An arginine in a loop between helices is the most distinctive residue of this site on caspase-1-A-like, a protein from Acipenseroidei. The binder is a nanobody, and both chains are numbered sequentially, not by an antibody scheme. All structures and outcomes here are computed predictions, plausible but untested by experiment.

Target sequence: MYLFSHAVFFSVCRSSQPPVQRLMAMRKDFIEGVNVSVIGSLLDDLLQIRVLNDSEVEAVKQGETCTSAKARNLIDMVRKKGSEASKALLSKLEKRDPMFYKSLETV

Starting nanobody: QVQLAETGGGLVQPGGARTLSCAASESILGFSLMGWYRQAPGKPRELVAEITSDGYRTYGDSLKGRFTISRDNAANTVNLQMNNLAPEDTALYYCNAVLWEEDGPLDYWGQGTQVTVSS

Predicted complex (target, then binder):
């Protein structure tokens, strides 16, 4: 196992962590890689199940103009809501963009 | 069948304080989200406060930080502390409990408790 070439730290196994820690571990890659259509779909999914309310969805849509700012707002808002909300985002992301989700799980 | 029972309503003077309590027939830790809504006559029901199973709190925009939601695990209640009450806070206050399910939420509602702020 290459400590330097892979930047592999045994403490960064995302799939074995609780949902809040999983979101925190993938935060940078999510913000940089998610596309705007997936953000829209995630907002719809999370609103439908009431993880987010209407004001929160509008804050993501209208808070910043660029995709990375919207992604940052979304993942941070859900992460702060706790484990069950974080698990819901992970589940919806896997359904909406499974290849991107898989890339976030590969460390 | 889940049942929610609100207590603590009544008549209060302007500037006064009130604590509403919501008791649940099942453990409050079993719900994804619990909260308080209110409805004044002729107006839509609006969010007052909600708390997730992990303790994250969200408040309605119109409340100006005067209200605080909390859980009392020993009493199995979700409580709403309301401070500096004004006549516009007069409403029927409902307890809500939600389970986040894959295909949509399961919602449970109390019958409501009236809070009346004298003018």
């Amino acid at each position: 196992m290459y400590l330097f070439s892979h930047a592999v730290f045994f403490s960064v196994c995302r799939s074995s962590q609780p949902p809040v820690q999983r979101l925190m571990a993938m935060r940078k890659d999510f913000i940089e890689g998610v596309n705007v259509s997936v953000i829209g779909s995630l907002l719809d999914d999370l609103l439908q199940i009431r993880v987010l309310n209407d004001s929160e969805v509008e804050a993501v849509k209208q808070g910043e103009t660029c995709t990375s700012a919207k992604a940052r707002n979304l993942i941070d808002m859900v992460r702060k809501k706790g484990s069950e909300a974080s698990k819901a985002l992970l589940s919806k992301l896997e359904k909406r963009d499974p290849m991107f989700y898989k890339s976030l799980e590969t460390v | 069948q889940v049942q929610l029972a609100e207590t603590g309503g009544g008549l209060v003077q302007p500037g006064g304080a009130r604590t509403l309590s919501c008791a649940a027939s099942e453990s409050i830790l079993g719900f994804s989200l619990m909260g308080w809504y209110r409805q004044a006559p002729g107006k839509p029901r609006e969010l007052v406060a909600e708390i997730t199973s992990d303790g994250y709190r969200t408040y309605g925009d119109s409340l100006k930080g005067r209200f605080t939601i909390s859980r009392d695990n020993a009493a199995n209640t979700v409580n709403l502390q309301m401070n500096n009450l004004a006549p516009e806070d007069t409403a029927l206050y409902y307890c809500n409990a939600v389970l986040w399910e894959e295909d949509g939420p399961l919602d449970y509602w109390g019958q409501g408790t009236q809070v009346t702020v004298s003018s």

At the start, the binder surrounds target Arg50 with Tyr37, Asn96, Trp100, Pro105 and Asp107, while its CDR2 loop lies along target Lys80 to Ser83. Each mutant of the nanobody is compared with the template, meaning the best design so far.

## Positions 100 and 105

What comes of phenylalanine in place of Trp100 and tyrosine in place of Pro105? In CDR3, the tryptophan hydrogen-bonds to the target's Arg50 backbone and rests against Arg50, Val51, Glu84 and Ala85. The proline lies on target Ile49 and Arg50.

Result: The pair is favored by the calculation and becomes the template. Phe100 gives up the hydrogen bond and the Ala85 contact, while Tyr105 keeps proline's partners. Binder Val98 now meets target Arg50, Asp103 makes a backbone hydrogen bond to target Gln48, and Asp107 loses its salt bridge to Arg50. Packing around the arginine may improve, though neither substitution can be credited alone.

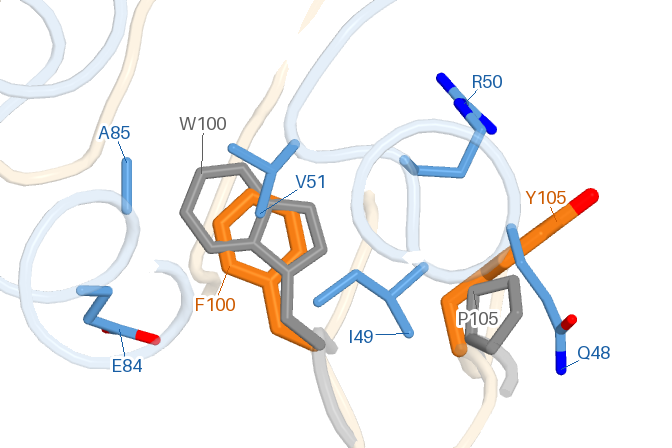
Phenylalanine and tyrosine (orange) in place of Trp100 and Pro105 (gray), with target Ile49, Arg50, Val51 and Glu84 (blue). Throughout, dashed lines are the polar contacts of just the one model drawn; the discussion ignores those that don't recur across predictions.

## Position 58

What does asparagine do in place of Thr58, a CDR2 residue that grazes target Asn53, Glu56 and Lys81?

Result: The mutant is far inferior by the score. Asn58 hydrogen-bonds to target Glu56 and binder Asp107 regains its salt bridge, so the contacts do not explain the loss.

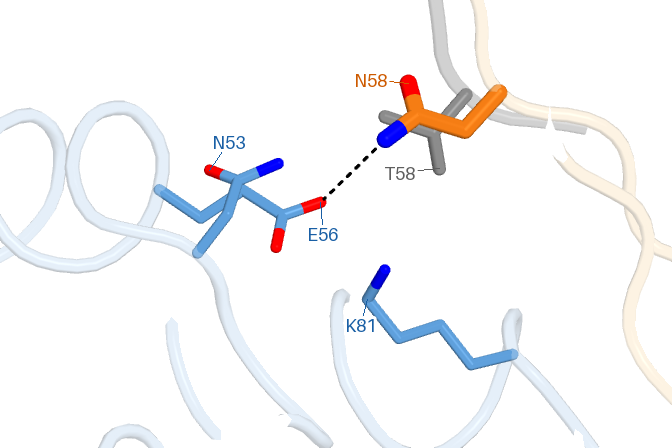
Asparagine in place of Thr58, near target Asn53, Glu56 and Lys81.

## Position 56

Tyr56 in CDR2 lies against target Lys80 and Lys81. How does glutamate fare in its place?

Result: It is predicted to weaken binding greatly, and no reliable pose emerges. The lysines' long carbon chains probably suit a ring better than an opposite charge.

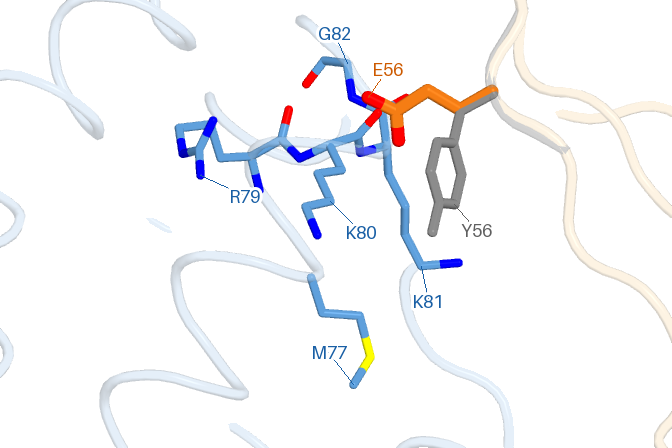
Glutamate in place of Tyr56, overlaid on the template's pose by target Lys80 and Lys81.

## Position 33

What about proline in place of Leu33, a CDR1 residue that only brushes target Arg50?

Result: The calculation strongly disfavors it and cannot place the binder with confidence. Proline restricts the backbone and lacks an amide hydrogen, so it may distort the end of CDR1.

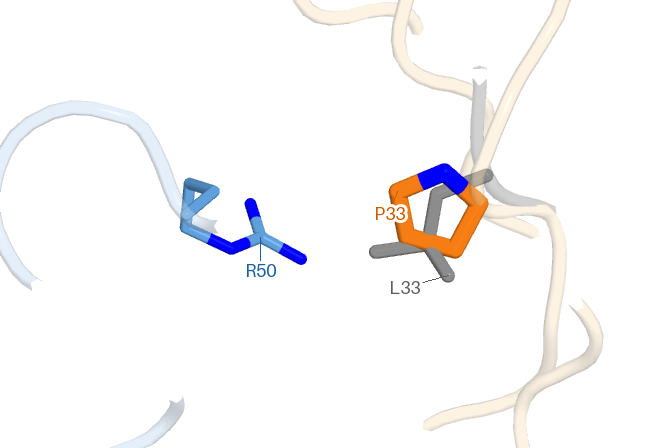
Proline in place of Leu33, overlaid on the template's pose near target Arg50.

## Position 107

Asp107 in CDR3 makes only slight contact with target Arg50 in this template. What happens with glutamine in its place?

Result: Predicted binding is much weaker, and the pose is uncertain. A negative charge near the arginine may matter even without a close salt bridge.

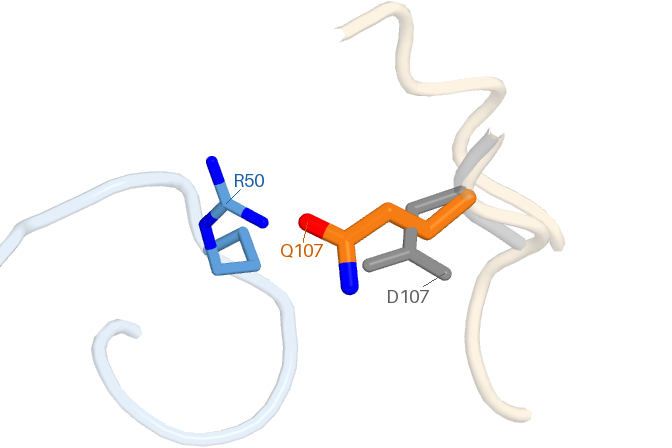
Glutamine in place of Asp107, superimposed on the template's pose beside target Arg50.

## Positions 102 and 103

What follows from aspartate in place of Glu102 and glycine in place of Asp103? Glu102 forms salt bridges with target Lys92 and Lys95, and Asp103 with Lys92. Their backbones hydrogen-bond to target Lys92 and Gln48, respectively.

Result: The pair is heavily disfavored by the calculation, with no dependable pose. Shortening one acid and removing the other could loosen CDR3 from the lysines.

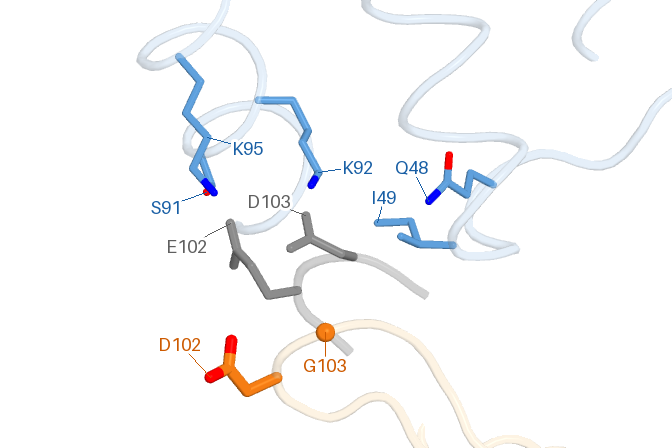
Aspartate and glycine in place of Glu102 and Asp103, overlaid on the template's pose by target Gln48, Lys92 and Lys95.

## Positions 29, 56 and 102

How does the binder take phenylalanine in place of Leu29, glycine in place of Tyr56 and aspartate in place of Glu102? Leu29 in CDR1 has no lasting target contact, Tyr56 covers target Lys80 and Lys81, and Glu102 pairs with target Lys92 and Lys95.

Result: By the score, this mutant is far inferior, and its placement is unresolved. Losing the ring at 56 is a plausible cause, but the three effects cannot be separated.

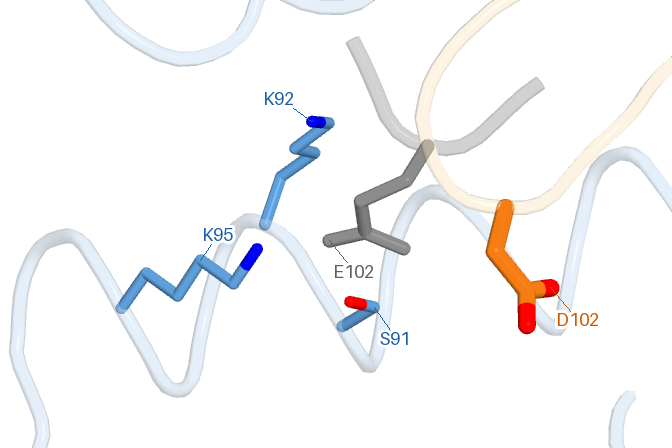
Aspartate in place of Glu102, set on the template's pose near target Lys92 and Lys95.

## Positions 33 and 53

Leu33 skims target Arg50, and Ser53 in CDR2 skims target Glu84. What do alanine in place of Leu33 and arginine in place of Ser53 bring?

Result: They are predicted to weaken binding sharply, leaving no trustworthy pose. Alanine may withdraw support from the loops, or arginine may crowd the interface.

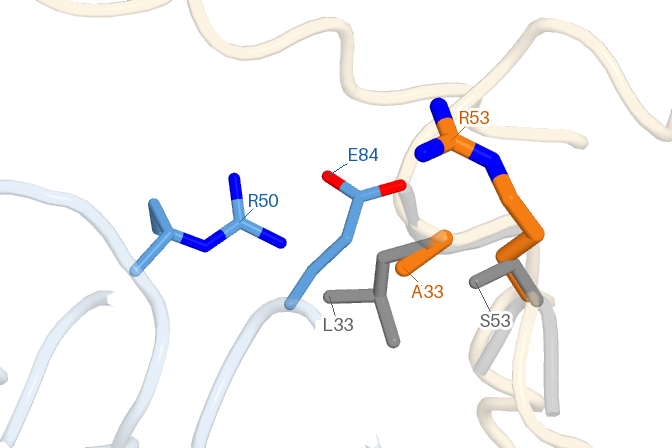
Alanine and arginine in place of Leu33 and Ser53, overlaid on the template's pose with target Arg50 and Glu84.

## Position 54

Asp54 in CDR2 sits against target Gly82 and hydrogen-bonds to the backbone and side chain of Ser83. What is the effect of serine in its place?

Result: Serine is strongly disfavored by the calculation, and the pose is in doubt. A carboxylate is well suited to accepting hydrogen bonds at the start of a helix, where target Ser83 lies, and a shorter, neutral side chain probably cannot match it.

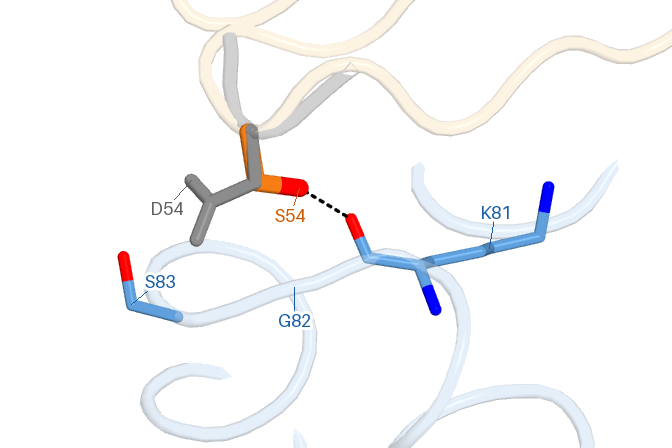
Serine in place of Asp54, beside target Lys81, Gly82 and Ser83.

## Positions 96 and 105

What about tryptophan in place of Asn96 with phenylalanine in place of Tyr105? Asn96 hydrogen-bonds to target Arg50, and Tyr105 leans on target Ile49 and Arg50.

Result: The mutant is far inferior by the score and has no settled pose. The bulky tryptophan may intrude on the arginine's space, although the lost tyrosine hydroxyl could also count.

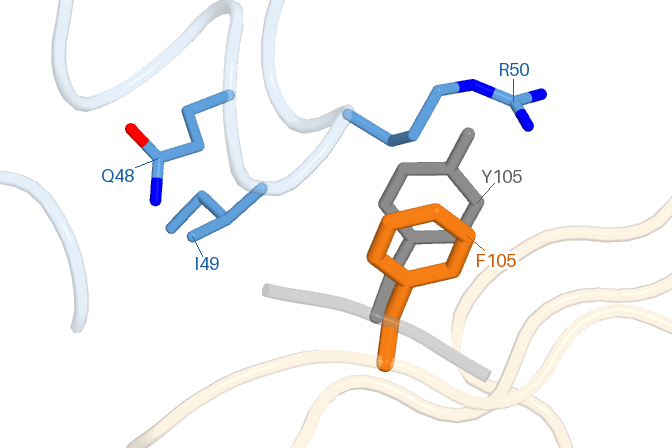
Phenylalanine in place of Tyr105, superimposed on the template's pose by target Ile49 and Arg50.

## Positions 54 and 100

How do asparagine in place of Asp54 and valine in place of Phe100 fare? The aspartate hydrogen-bonds to target Ser83, and the ring covers target Arg50, Val51 and Glu84.

Result: Binding is predicted to weaken greatly, and the model finds no convincing arrangement. Losing the charge, the ring's broad surface or both could be responsible.

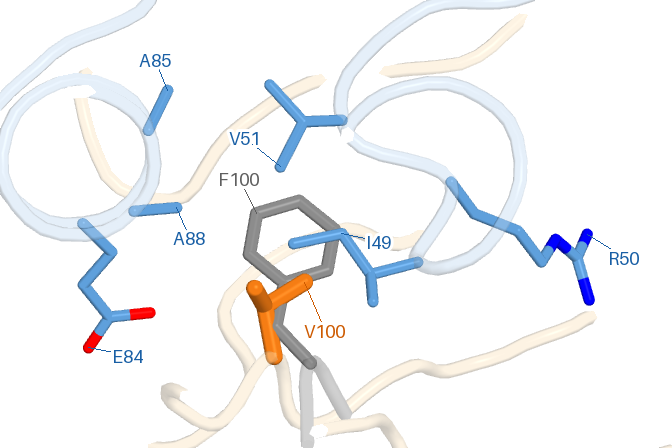
Valine in place of Phe100, among target Arg50, Val51 and Glu84.

## Position 53

What does histidine do in place of Ser53, which lightly touches target Glu84?

Result: The calculation disfavors it. His53 finds no stable partner on the target, so it seems to add bulk for no return.

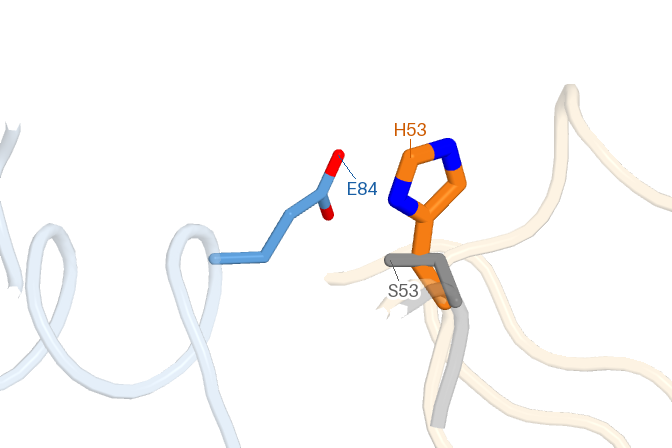
Histidine in place of Ser53, with target Glu84.

## Position 104

What comes of serine in place of Gly104, a CDR3 residue that grazes target Gln48 and Ile49?

Result: This substitution is predicted to strengthen binding and joins the template. Ser104 touches the same residues just as lightly, while binder Asp107 recovers its salt bridge to target Arg50. Serine is less flexible than glycine and may steady the loop.

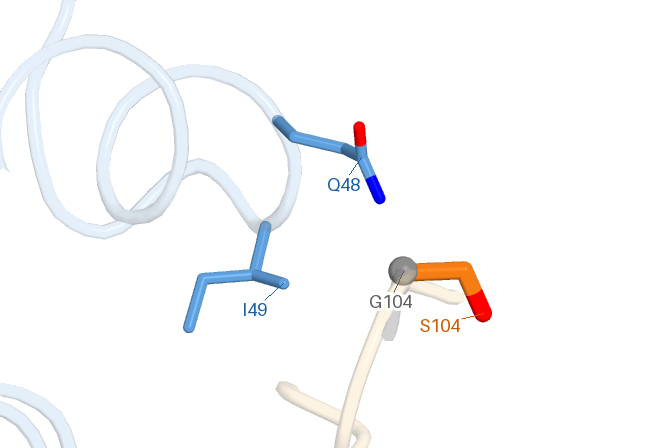
Serine in place of Gly104, near target Gln48 and Ile49.

## Positions 33 and 53 again

What happens with lysine in place of Leu33 and phenylalanine in place of Ser53? The old residues just reach target Arg50 and Glu84, respectively.

Result: The pair is inferior by the score. Lys33 hydrogen-bonds to the target's Arg50 backbone but brings its positive charge close to the arginine's. Phe53 merely brushes target Ser83, and binder Ser32 trades its hydrogen bond to target Glu84 for simple packing. Repulsion and the lost bond may outweigh the gain.

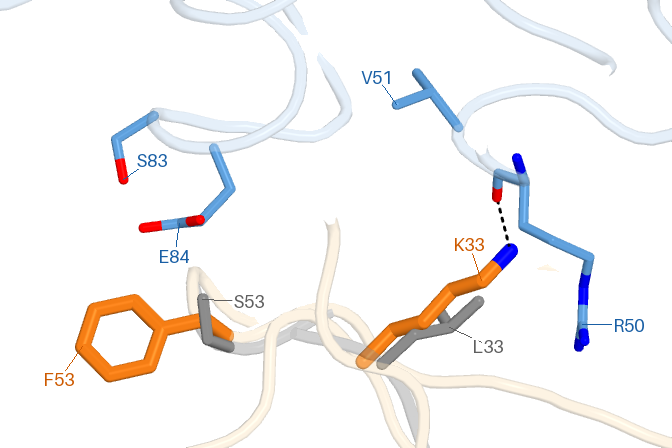
Lysine and phenylalanine in place of Leu33 and Ser53, with target Arg50, Ser83 and Glu84.

## Positions 104, 105 and 106

What follows from glycine in place of Ser104, alanine in place of Tyr105 and aspartate in place of Leu106? Ser104 skims target Gln48 and Ile49, Tyr105 rests on target Ile49 and Arg50, and Leu106 has no regular target partner.

Result: The calculation disfavors the mutant by a wide margin. These positions keep much the same contacts, but binder Asp103 loses its salt bridge to target Lys92. A looser CDR3 with less packing surface is a possible explanation.

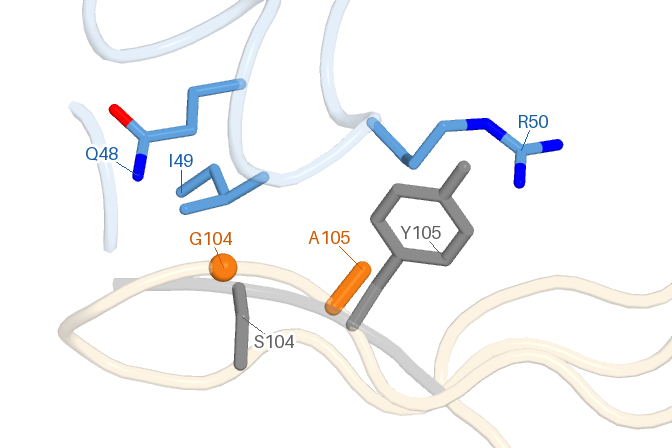
Glycine and alanine in place of Ser104 and Tyr105, by target Gln48, Ile49 and Arg50.

## Positions 56, 99 and 101

How does the binder take phenylalanine in place of Tyr56, valine in place of Leu99 and leucine in place of Glu101? Tyr56 lies on target Lys80 and Lys81. In CDR3, Leu99 makes no lasting target contact and Glu101 grazes target Ile49.

Result: The mutant is superior by the score and becomes the template. Phe56 still lies on both lysines, suggesting that the hydroxyl is dispensable. Val99 and Leu101 add no contacts, so the source of the gain is unclear.

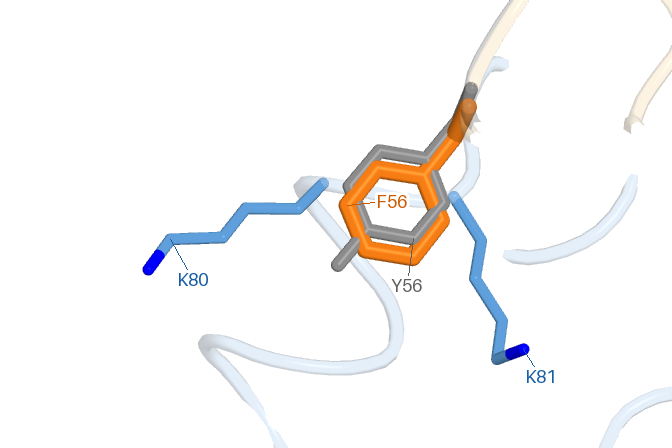
Phenylalanine in place of Tyr56, beside target Lys80 and Lys81.

## Position 104 again

What about valine in place of Ser104, which now brushes only target Ile49?

Result: Valine is predicted to weaken binding severely, and no reliable pose remains. Its branched side chain may not fit a loop shape that glycine and serine can adopt.

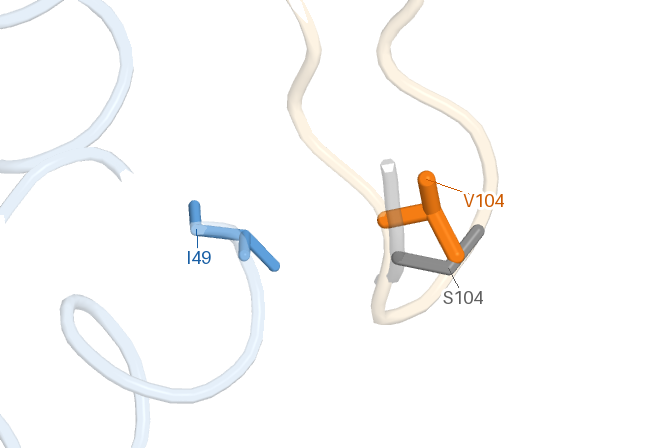
Valine in place of Ser104, with target Ile49.

## Positions 96 and 101

What do serine in place of Asn96 and phenylalanine in place of Leu101 bring? Asn96 hydrogen-bonds to target Arg50, and Leu101 lightly touches target Ile49.

Result: The pair is far inferior by the score. Ser96 loses hold of the arginine, while Phe101 keeps leucine's faint contact. The missing hydrogen bond is the likelier cause, though it is not tested alone.

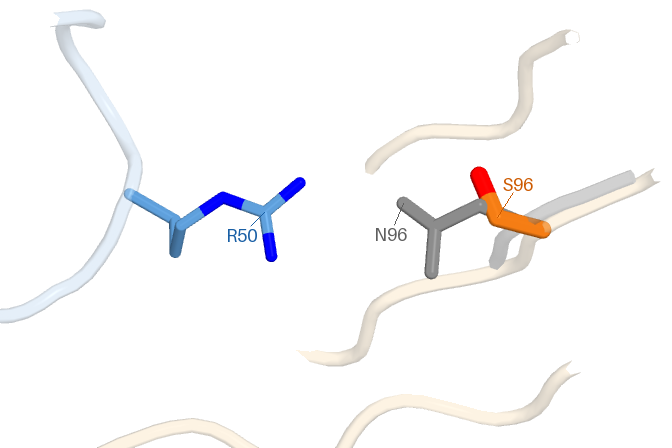
Serine in place of Asn96, with target Arg50.

## What does this target want from a binder?

The best design, far superior to the start by the score, carries Phe56, Val99, Phe100, Leu101, Ser104 and Tyr105, and its interface is confidently predicted.

Final nanobody: QVQLAETGGGLVQPGGARTLSCAASESILGFSLMGWYRQAPGKPRELVAEITSDGFRTYGDSLKGRFTISRDNAANTVNLQMNNLAPEDTALYYCNAVVFLEDSYLDYWGQGTQVTVSS

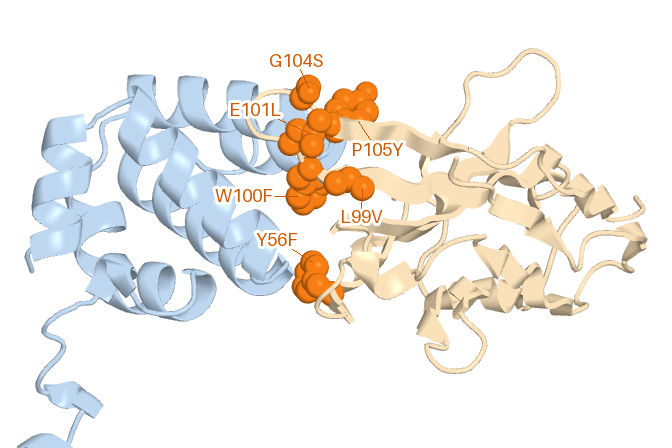
The final complex, with the target pale blue, the binder pale orange and side chains that differ from the start as orange spheres.

The predictions favor enclosing target Arg50 with hydrogen bonds from binder Tyr37 and Asn96, an acid at 107, and packing from Val98 and rings at 100 and 105. In CDR2, they favor aspartate at 54 for target Ser83 and an aromatic ring at 56 for target Lys80 and Lys81. Acids at 102 and 103 appear to suit the helix bearing target Lys92 and Lys95. In the final model, binder Asp103 pairs with both lysines and Glu102 hydrogen-bonds to target Ser91. Binder Ser32 and Thr52, never varied, hydrogen-bond to target Glu84 and the Lys81 backbone. At 104, serine is preferred to glycine or valine.

The predictions argue against bulk at binder position 53, replacing Leu33 or Thr58 in the ways tried, and giving up the ring at 56 for a charge. They also suggest that a light contact does not make a position free to change, and that a new hydrogen bond need not improve a design.